Client: Which surface of the target, a DUF4176 domain-containing protein from Bacillales, does this nanobody cover?

Target: MNEQFQSRSIDKGNDLLPIGTVLKIDGVEPFIMIYGRKQNQVDGDGKMWDYVGCPYPQGHLSTNTNLFFQHEDIAEVVFKGFETEGELAFRKELDRLLATKDV

Starting nanobody: QVQLVETGGGLVQPGGSLRLSCTASGFTFDEYAMNWVRQAPGKGLEWLSGIDGDGFIKYYADSVKGRFTISRDNAKNTLYLQMNSLQPDDTAVYFCAKEKNTGRGLGNIDALDIWGQGTQVTVSS

Predicted complex (target, then binder):
Amino acid sequence: MNEQFQSRSIDKGNDLLPIGTVLKIDGVEPFIMIYGRKQNQVDGDGKMWDYVGCPYPQGHLSTNTNLFFQHEDIAEVVFKGFETEGELAFRKELDRLLATKDV
Amino acid sequence: QVQLVETGGGLVQPGGSLRLSCTASGFTFDEYAMNWVRQAPGKGLEWLSGIDGDGFIKYYADSVKGRFTISRDNAKNTLYLQMNSLQPDDTAVYFCAKEKNTGRGLGNIDALDIWGQGTQVTVSS
């Protein structure tokens, strides 16, 4: 049982993680799956969040289950989402466009 | 009028347990994340725990993880905090609070717009 969690070697790194990534945030129940990146909360104050996630395995059940968090909040990556050349290119474009808007 | 009313505080011995309740009125309770925050004598506010509107995502501060359990009963418009293994450092006024938005951000205390009046918990050694 415990060995399946102890042998993980997935480094979260410094780049945005792909859609479909399943992760753990310290103190948060349950596992969280990323389904959006670089988002503002509806009716928020314009704060940019690195990720919006939903509970795993339940998925996106409603706007109530949206969890907004930053890359630094991630304690552990359990499963890294699917990466294509398009995903890698889009990730770089997001970083480039939003770096000039972060103030 | 939006209202949050905490009950269930009191005096308890170290190692003891209490369950706090927070009854909400004046808004659609199941659309908002709810939180518990405490203030010890002479100290600032300490965020403790939060729960999403449907009750699937629960978040705990390190200071209470494993000892406190947040839950909600949307049919009764009531938020709960089960507190176990209480110690003198848990002595504080405990507040429930409503989040501004329907989702949850992890920067929690600044996102709270409506607060109850608080209930006193005293853990006497």
């Amino acid at each position: 049982m415990n060995e399946q969690f102890q042998s993980r070697s997935i480094d979260k790194g410094n780049d945005l993680l792909p859609i479909g990534t399943v992760l753990k945030i310290d103190g948060v129940e349950p596992f969280i799956m990323i389904y959006g990146r670089k988002q503002n909360q509806v009716d928020g104050d314009g704060k940019m969040w690195d990720y919006v996630g939903c509970p795993y395995p339940q998925g996106h059940l409603s706007t109530n289950t949206n969890l907004f968090f930053q890359h630094e909040d991630i304690a552990e990556v359990v499963f890294k989402g699917f990466e294509t050349e398009g995903e890698l290119a889009f990730r770089k474009e997001l970083d480039r466009l939003l770096a000039t808007k972060d103030v | 009028q939006v209202q949050l009313v905490e009950t269930g505080g009191g005096l308890v011995q170290p190692g003891g347990s209490l369950r706090l309740s927070c009854t909400a009125s004046g808004f659609t309770f199941d659309e908002y994340a709810m939180n518990w925050v405490r203030q010890a004598p002479g100290k600032g506010l300490e965020w403790l725990s939060g729960i999403d509107g449907d009750g699937f995502i629960k978040y705990y501060a390190d200071s209470v993880k494993g000892r406190f359990t947040i839950s909600r009963d949307n049919a009764k418009n009531t938020l709960y905090l089960q507190m176990n293994s209480l110690q003198p450092d848990d002595t504080a006024v405990y507040f429930c609070a409503k989040e501004k938005n329907t989702g949850r951000g992890l920067g929690n205390i600044d996102a709270l717009d409506i607060w109850g009046q608080g209930t006193q918990v005293t853990v006497s050694s």

Consultant: Mainly the target's loops around G27, Q41 and N64, and the strand carrying L67 to F69. Numbering is sequential along each chain, not an antibody scheme. Every structure and binding change here is a computational prediction, not an observation.

Client: What does E31N/D54G/R104M do?

Consultant: The binder's E31 grazes target N64, D54 hydrogen-bonds to target S62 and N64, and R104 lies against target L67, pairing backbones with N66 and F68. Computed binding goes up, making this mutant the parent for further swaps. N31 and M104 keep the old contacts, while binder G53 and G54 bond to target N64's backbone. Glycine may let CDR2 settle closer, but no swap can be credited alone.

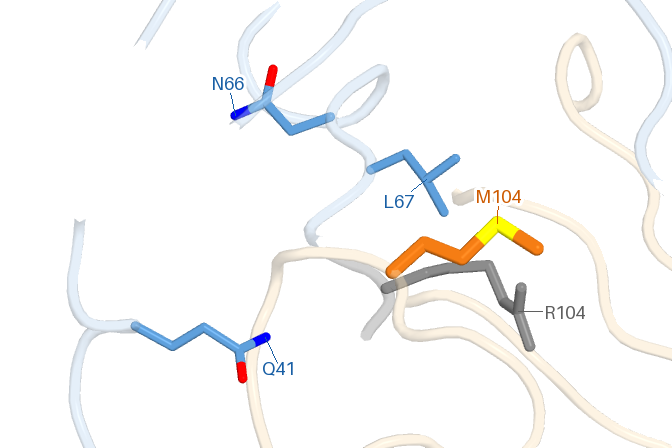
R104M, with the old side chain gray, the new one orange, and target Q41, N66 and L67 blue. Dashes in these pictures mark polar contacts in a single prediction; some don't hold up in repeat predictions, and the text doesn't count them.

Client: And N101A, in CDR3?

Consultant: N101 rests against target Q41. Computed binding rises, so the swap is kept. Alanine holds that contact, and binder T102 gains a backbone bond to target V42, perhaps because a smaller neighbour eases the approach.

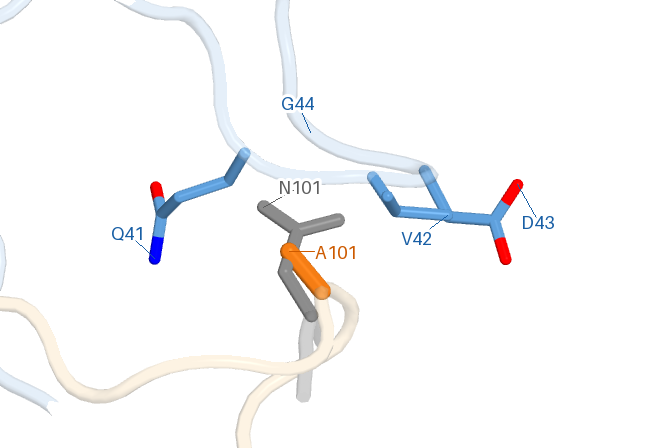
N101A beside target Q41 to G44.

Client: What about D52H, in CDR2?

Consultant: D52 only skims target N64, T65 and N66. Computed binding goes down sharply. Histidine presses on N64 and T65, and binder F56 and I57 each lose a nearby contact, suggesting that the ring crowds the loop.

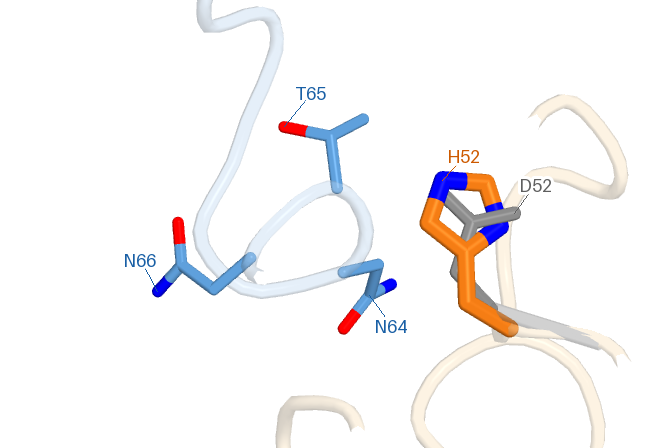
D52H near target N64, T65 and N66.

Client: How does G53L fare?

Consultant: Binder G53 shares a backbone hydrogen bond with target N64. The swap lowers computed binding. Leucine touches N64 without that bond, and binder D30 loses its own bond to N64, so a side chain probably gets in the way.

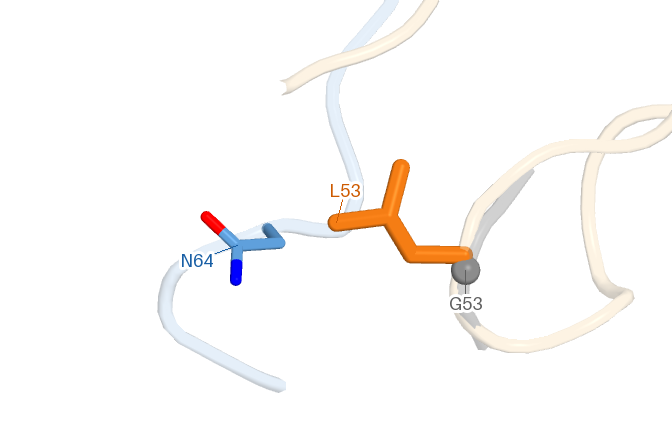
G53L with target N64.

Client: What happens with G103I?

Consultant: In CDR3, G103's backbone bonds to target Q41. Computed binding falls steeply. Isoleucine keeps that bond and reaches target N66, L67 and F68, but backbone bonds from binder T102 to target V42 and binder M104 to target N66 disappear. Its bulk may wedge the chains apart.

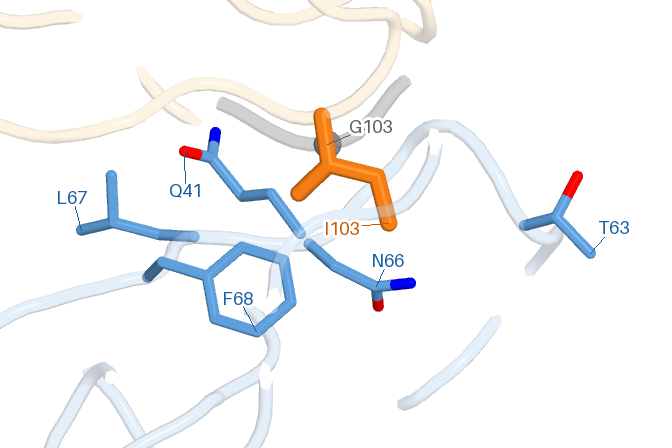
G103I among target Q41, N66, L67 and F68.

Client: And next door, M104V?

Consultant: M104 lies on target L67 and pairs backbones with N66 and F68. There is a large drop in computed binding. Valine keeps all these contacts, so they don't explain it, though binder T102 loses its bond to target V42.

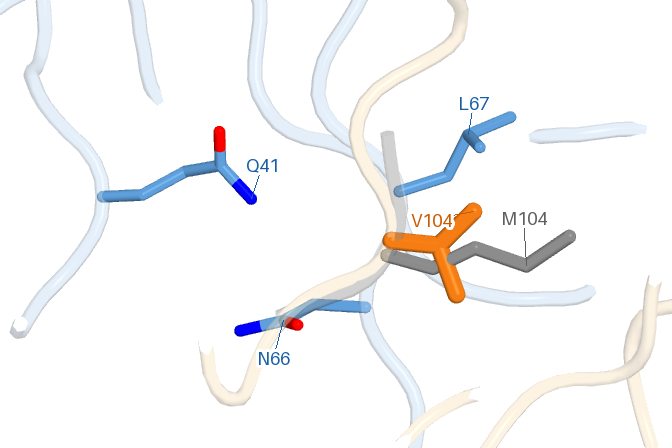
M104V beside target Q41, N66 and L67.

Client: What of G53Q/T102L/L106Y?

Consultant: Binder G53 and T102 bond to the backbones of target N64 and V42 respectively, and L106 touches target L67, F69 and D73. Computed binding goes down. Y106 reaches target I25, D26 and V28, and L102 keeps its bond, but Q53 loses the backbone pairing. That loss may contribute, though the effects are entangled.

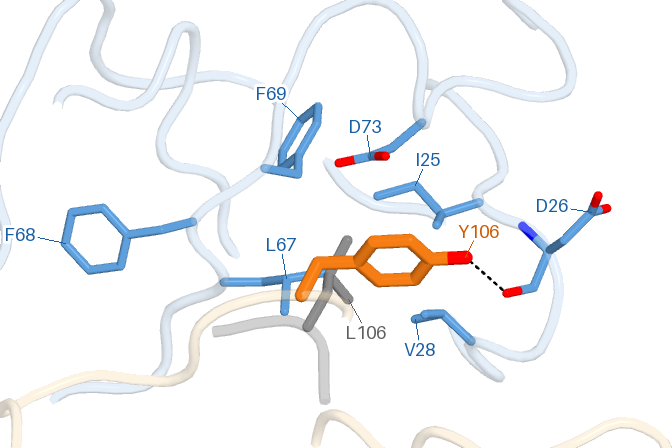
L106Y among target I25, D26, V28, F69 and D73.

Client: Does D30Q, in CDR1, matter?

Consultant: D30 bonds to target N64 through its backbone. Computed binding holds about level, and the parent stays. Glutamine makes the same bond, which presumably needs no particular side chain.

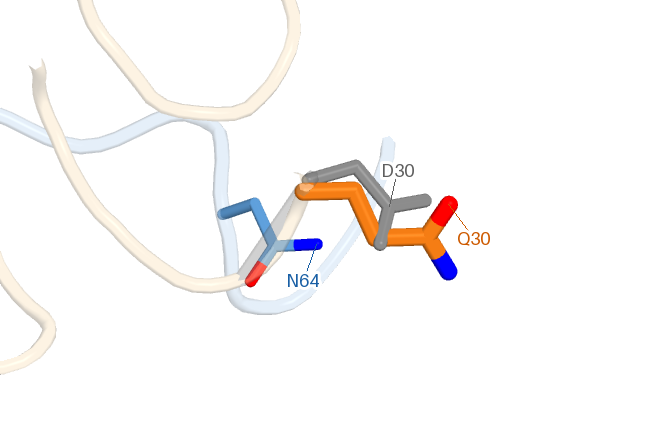
D30Q with target N64.

Client: How about G103A?

Consultant: The parent's glycine has its backbone bond to target Q41. Computed binding goes far down. Alanine touches target F68, but the Q41 bond is lost, along with neighbouring backbone bonds to target V42 and N66. Even a methyl group seems too much here.

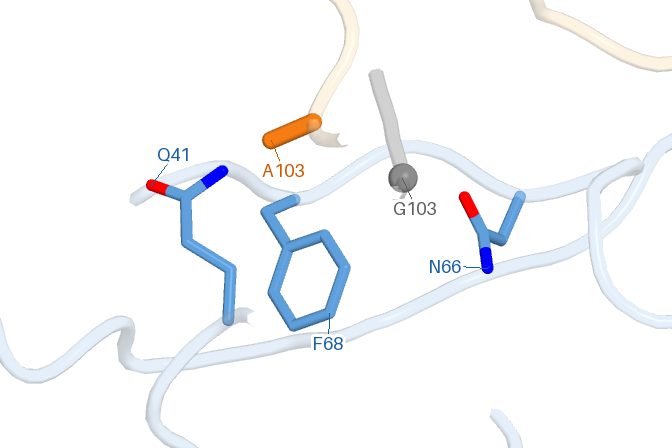
G103A near target Q41, N66 and F68.

Client: And G105I?

Consultant: This CDR3 glycine only brushes target Q41, L67 and F68. Computed binding goes up, and the mutant becomes the parent. Isoleucine meets target W49, and covering that aromatic side chain with a hydrophobic one likely supplies the gain.

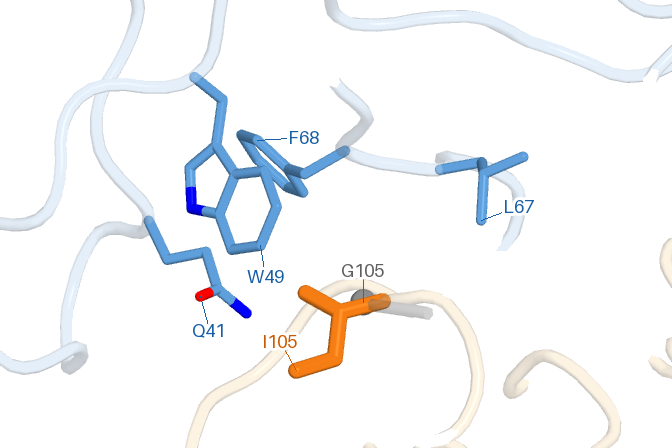
G105I with target Q41, W49, L67 and F68.

Client: What does G54Q/I57Y/A101S give?

Consultant: Binder G54 bonds to target N64's backbone, I57 sits on target I32, P55 and L67, and A101 touches target Q41 and D43. Computed binding drops heavily. Y57 and S101 add hydrogen bonds to the target's backbone, and Q54 touches target T65, but binder positions 53 and 54 both lose their N64 bonds. CDR2 may be displaced, though no single swap can be blamed from this mutant.

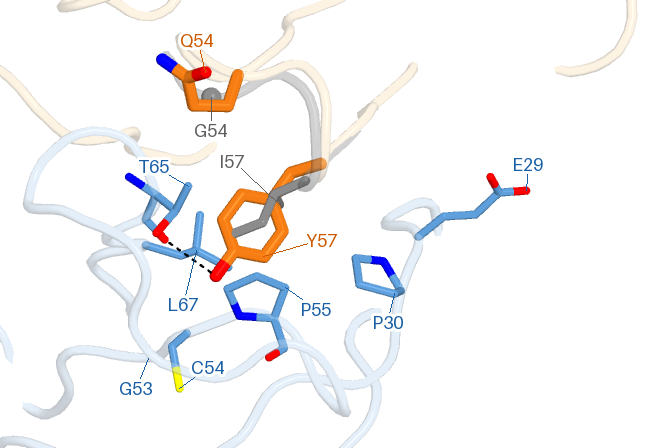
I57Y and G54Q near target P30, C54, P55, T65 and L67.

Client: What about G53Q alone?

Consultant: Binder G53 still pairs with target N64's backbone. Computed binding declines. Glutamine makes its own bond to N64, but binder G54 loses one. As with leucine, a side chain appears to disturb a close backbone fit.

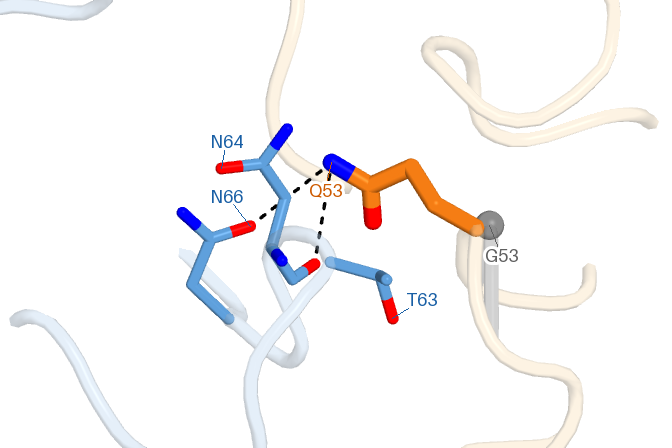
G53Q beside target T63, N64 and N66.

Client: And G103L?

Consultant: G103 again starts with its bond to target Q41. The fall in computed binding is large. Leucine retains that bond and touches target N66 and F68, while binder M104 loses its N66 bond. That bond also vanishes harmlessly with D30Q, so limited room or a need for glycine's flexibility is the likelier cause.

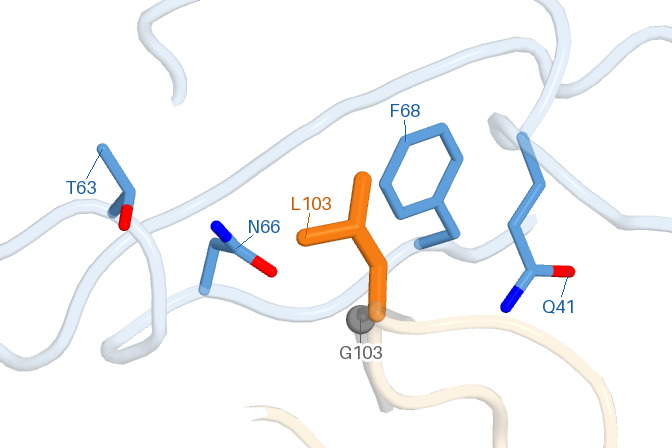
G103L among target Q41, T63, N66 and F68.

Client: How does D30T/I57R/M104Y come out?

Consultant: D30 bonds to target N64, I57 covers target I32, P55 and L67, and M104 pairs with target N66 and F68. Computed binding goes down sharply. The complex can't be modelled reliably, so new contacts are unknown. Placing arginine's charge on a hydrophobic patch is one possible cause.

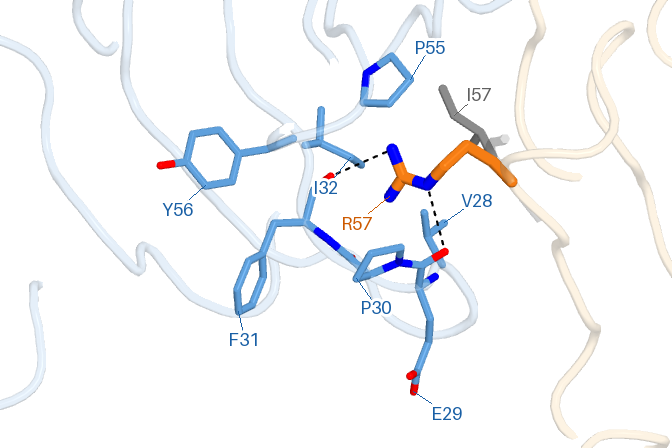
I57R with target V28, P30, I32 and P55.

Client: What about D52K/Y59H/M104V?

Consultant: D52 skims target N64 to N66, Y59 rests on target G27 and V28, and M104 runs along target N66 to F68. Computed binding ends up far lower. K52 bonds to N66 and H59 keeps tyrosine's contacts, but V104 loses the backbone pairing and merely grazes target Q41. Valine is a plausible culprit, since it also hurts alone.

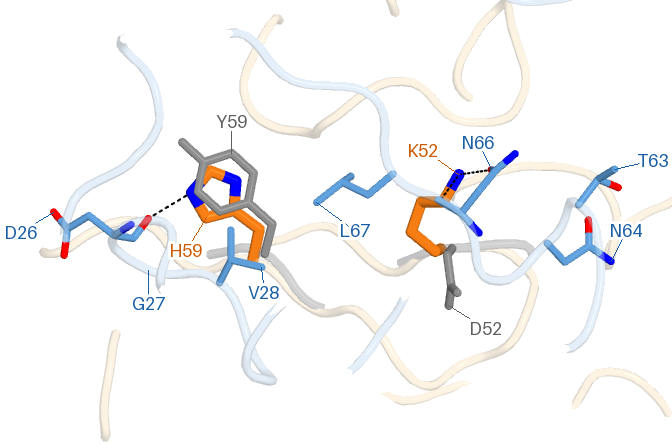
Y59H and D52K near target G27, V28, N64 and N66.

Client: And D30E?

Consultant: D30 has its backbone bond to target N64. Computed binding is essentially unchanged, so the parent keeps aspartate. Glutamate hardly reaches N64, suggesting that this bond contributes little.

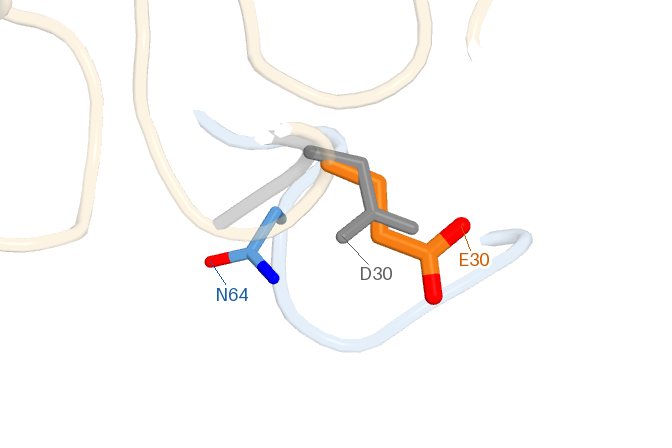
D30E with target N64.

Client: What does I57Y do alone?

Consultant: I57 occupies the patch formed by target I32, P55 and L67. Computed binding goes down a long way. Tyrosine keeps those contacts and bonds to the backbone of target G53, C54 and T65, yet binder G54 loses its bond to target N64. The larger ring probably shifts CDR2, at a cost the added contacts don't repay.

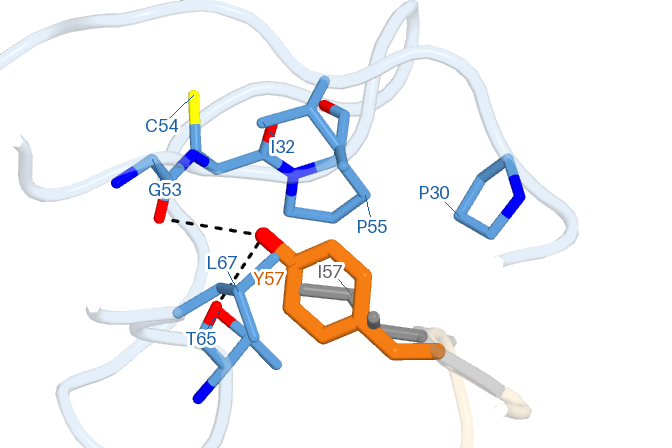
I57Y among target I32, G53, C54, P55, T65 and L67.

Client: Which design is best overall?

Consultant: The one carrying E31N/D54G/N101A/R104M/G105I, whose computed binding is far above the start's and whose interface is confidently predicted.

Its sequence: QVQLVETGGGLVQPGGSLRLSCTASGFTFDNYAMNWVRQAPGKGLEWLSGIDGGGFIKYYADSVKGRFTISRDNAKNTLYLQMNSLQPDDTAVYFCAKEKATGMILGNIDALDIWGQGTQVTVSS

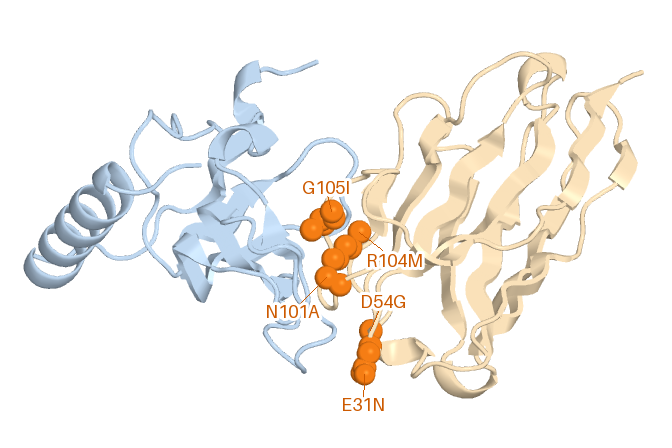
The whole final complex, with the target pale blue, the binder pale orange, and side chains that differ from the start as orange spheres.

Client: So what does this target want from a binder?

Consultant: The predictions favor a close backbone fit flanked by hydrophobic contacts. In CDR2, that means glycines at 53 and 54 against target N64, and isoleucine at 57 on target I32, P55 and L67. Binder F56 and Y59 add aromatic packing, while K58 and Y60 pair backbones with target E29 and G27, though no single swap tests those four.

In CDR3, they favor a small alanine at 101, glycine at 103, a long unbranched side chain such as methionine at 104, and hydrophobic isoleucine at 105 against target W49, with L106 retained on target I25 and L67. Binder position 30 tolerates glutamine or glutamate.

They argue against side chains at binder positions 53 and 103, histidine at 52, tyrosine at 57 and valine at 104. On this surface, extra contacts appear not to pay when they disturb the backbone fit.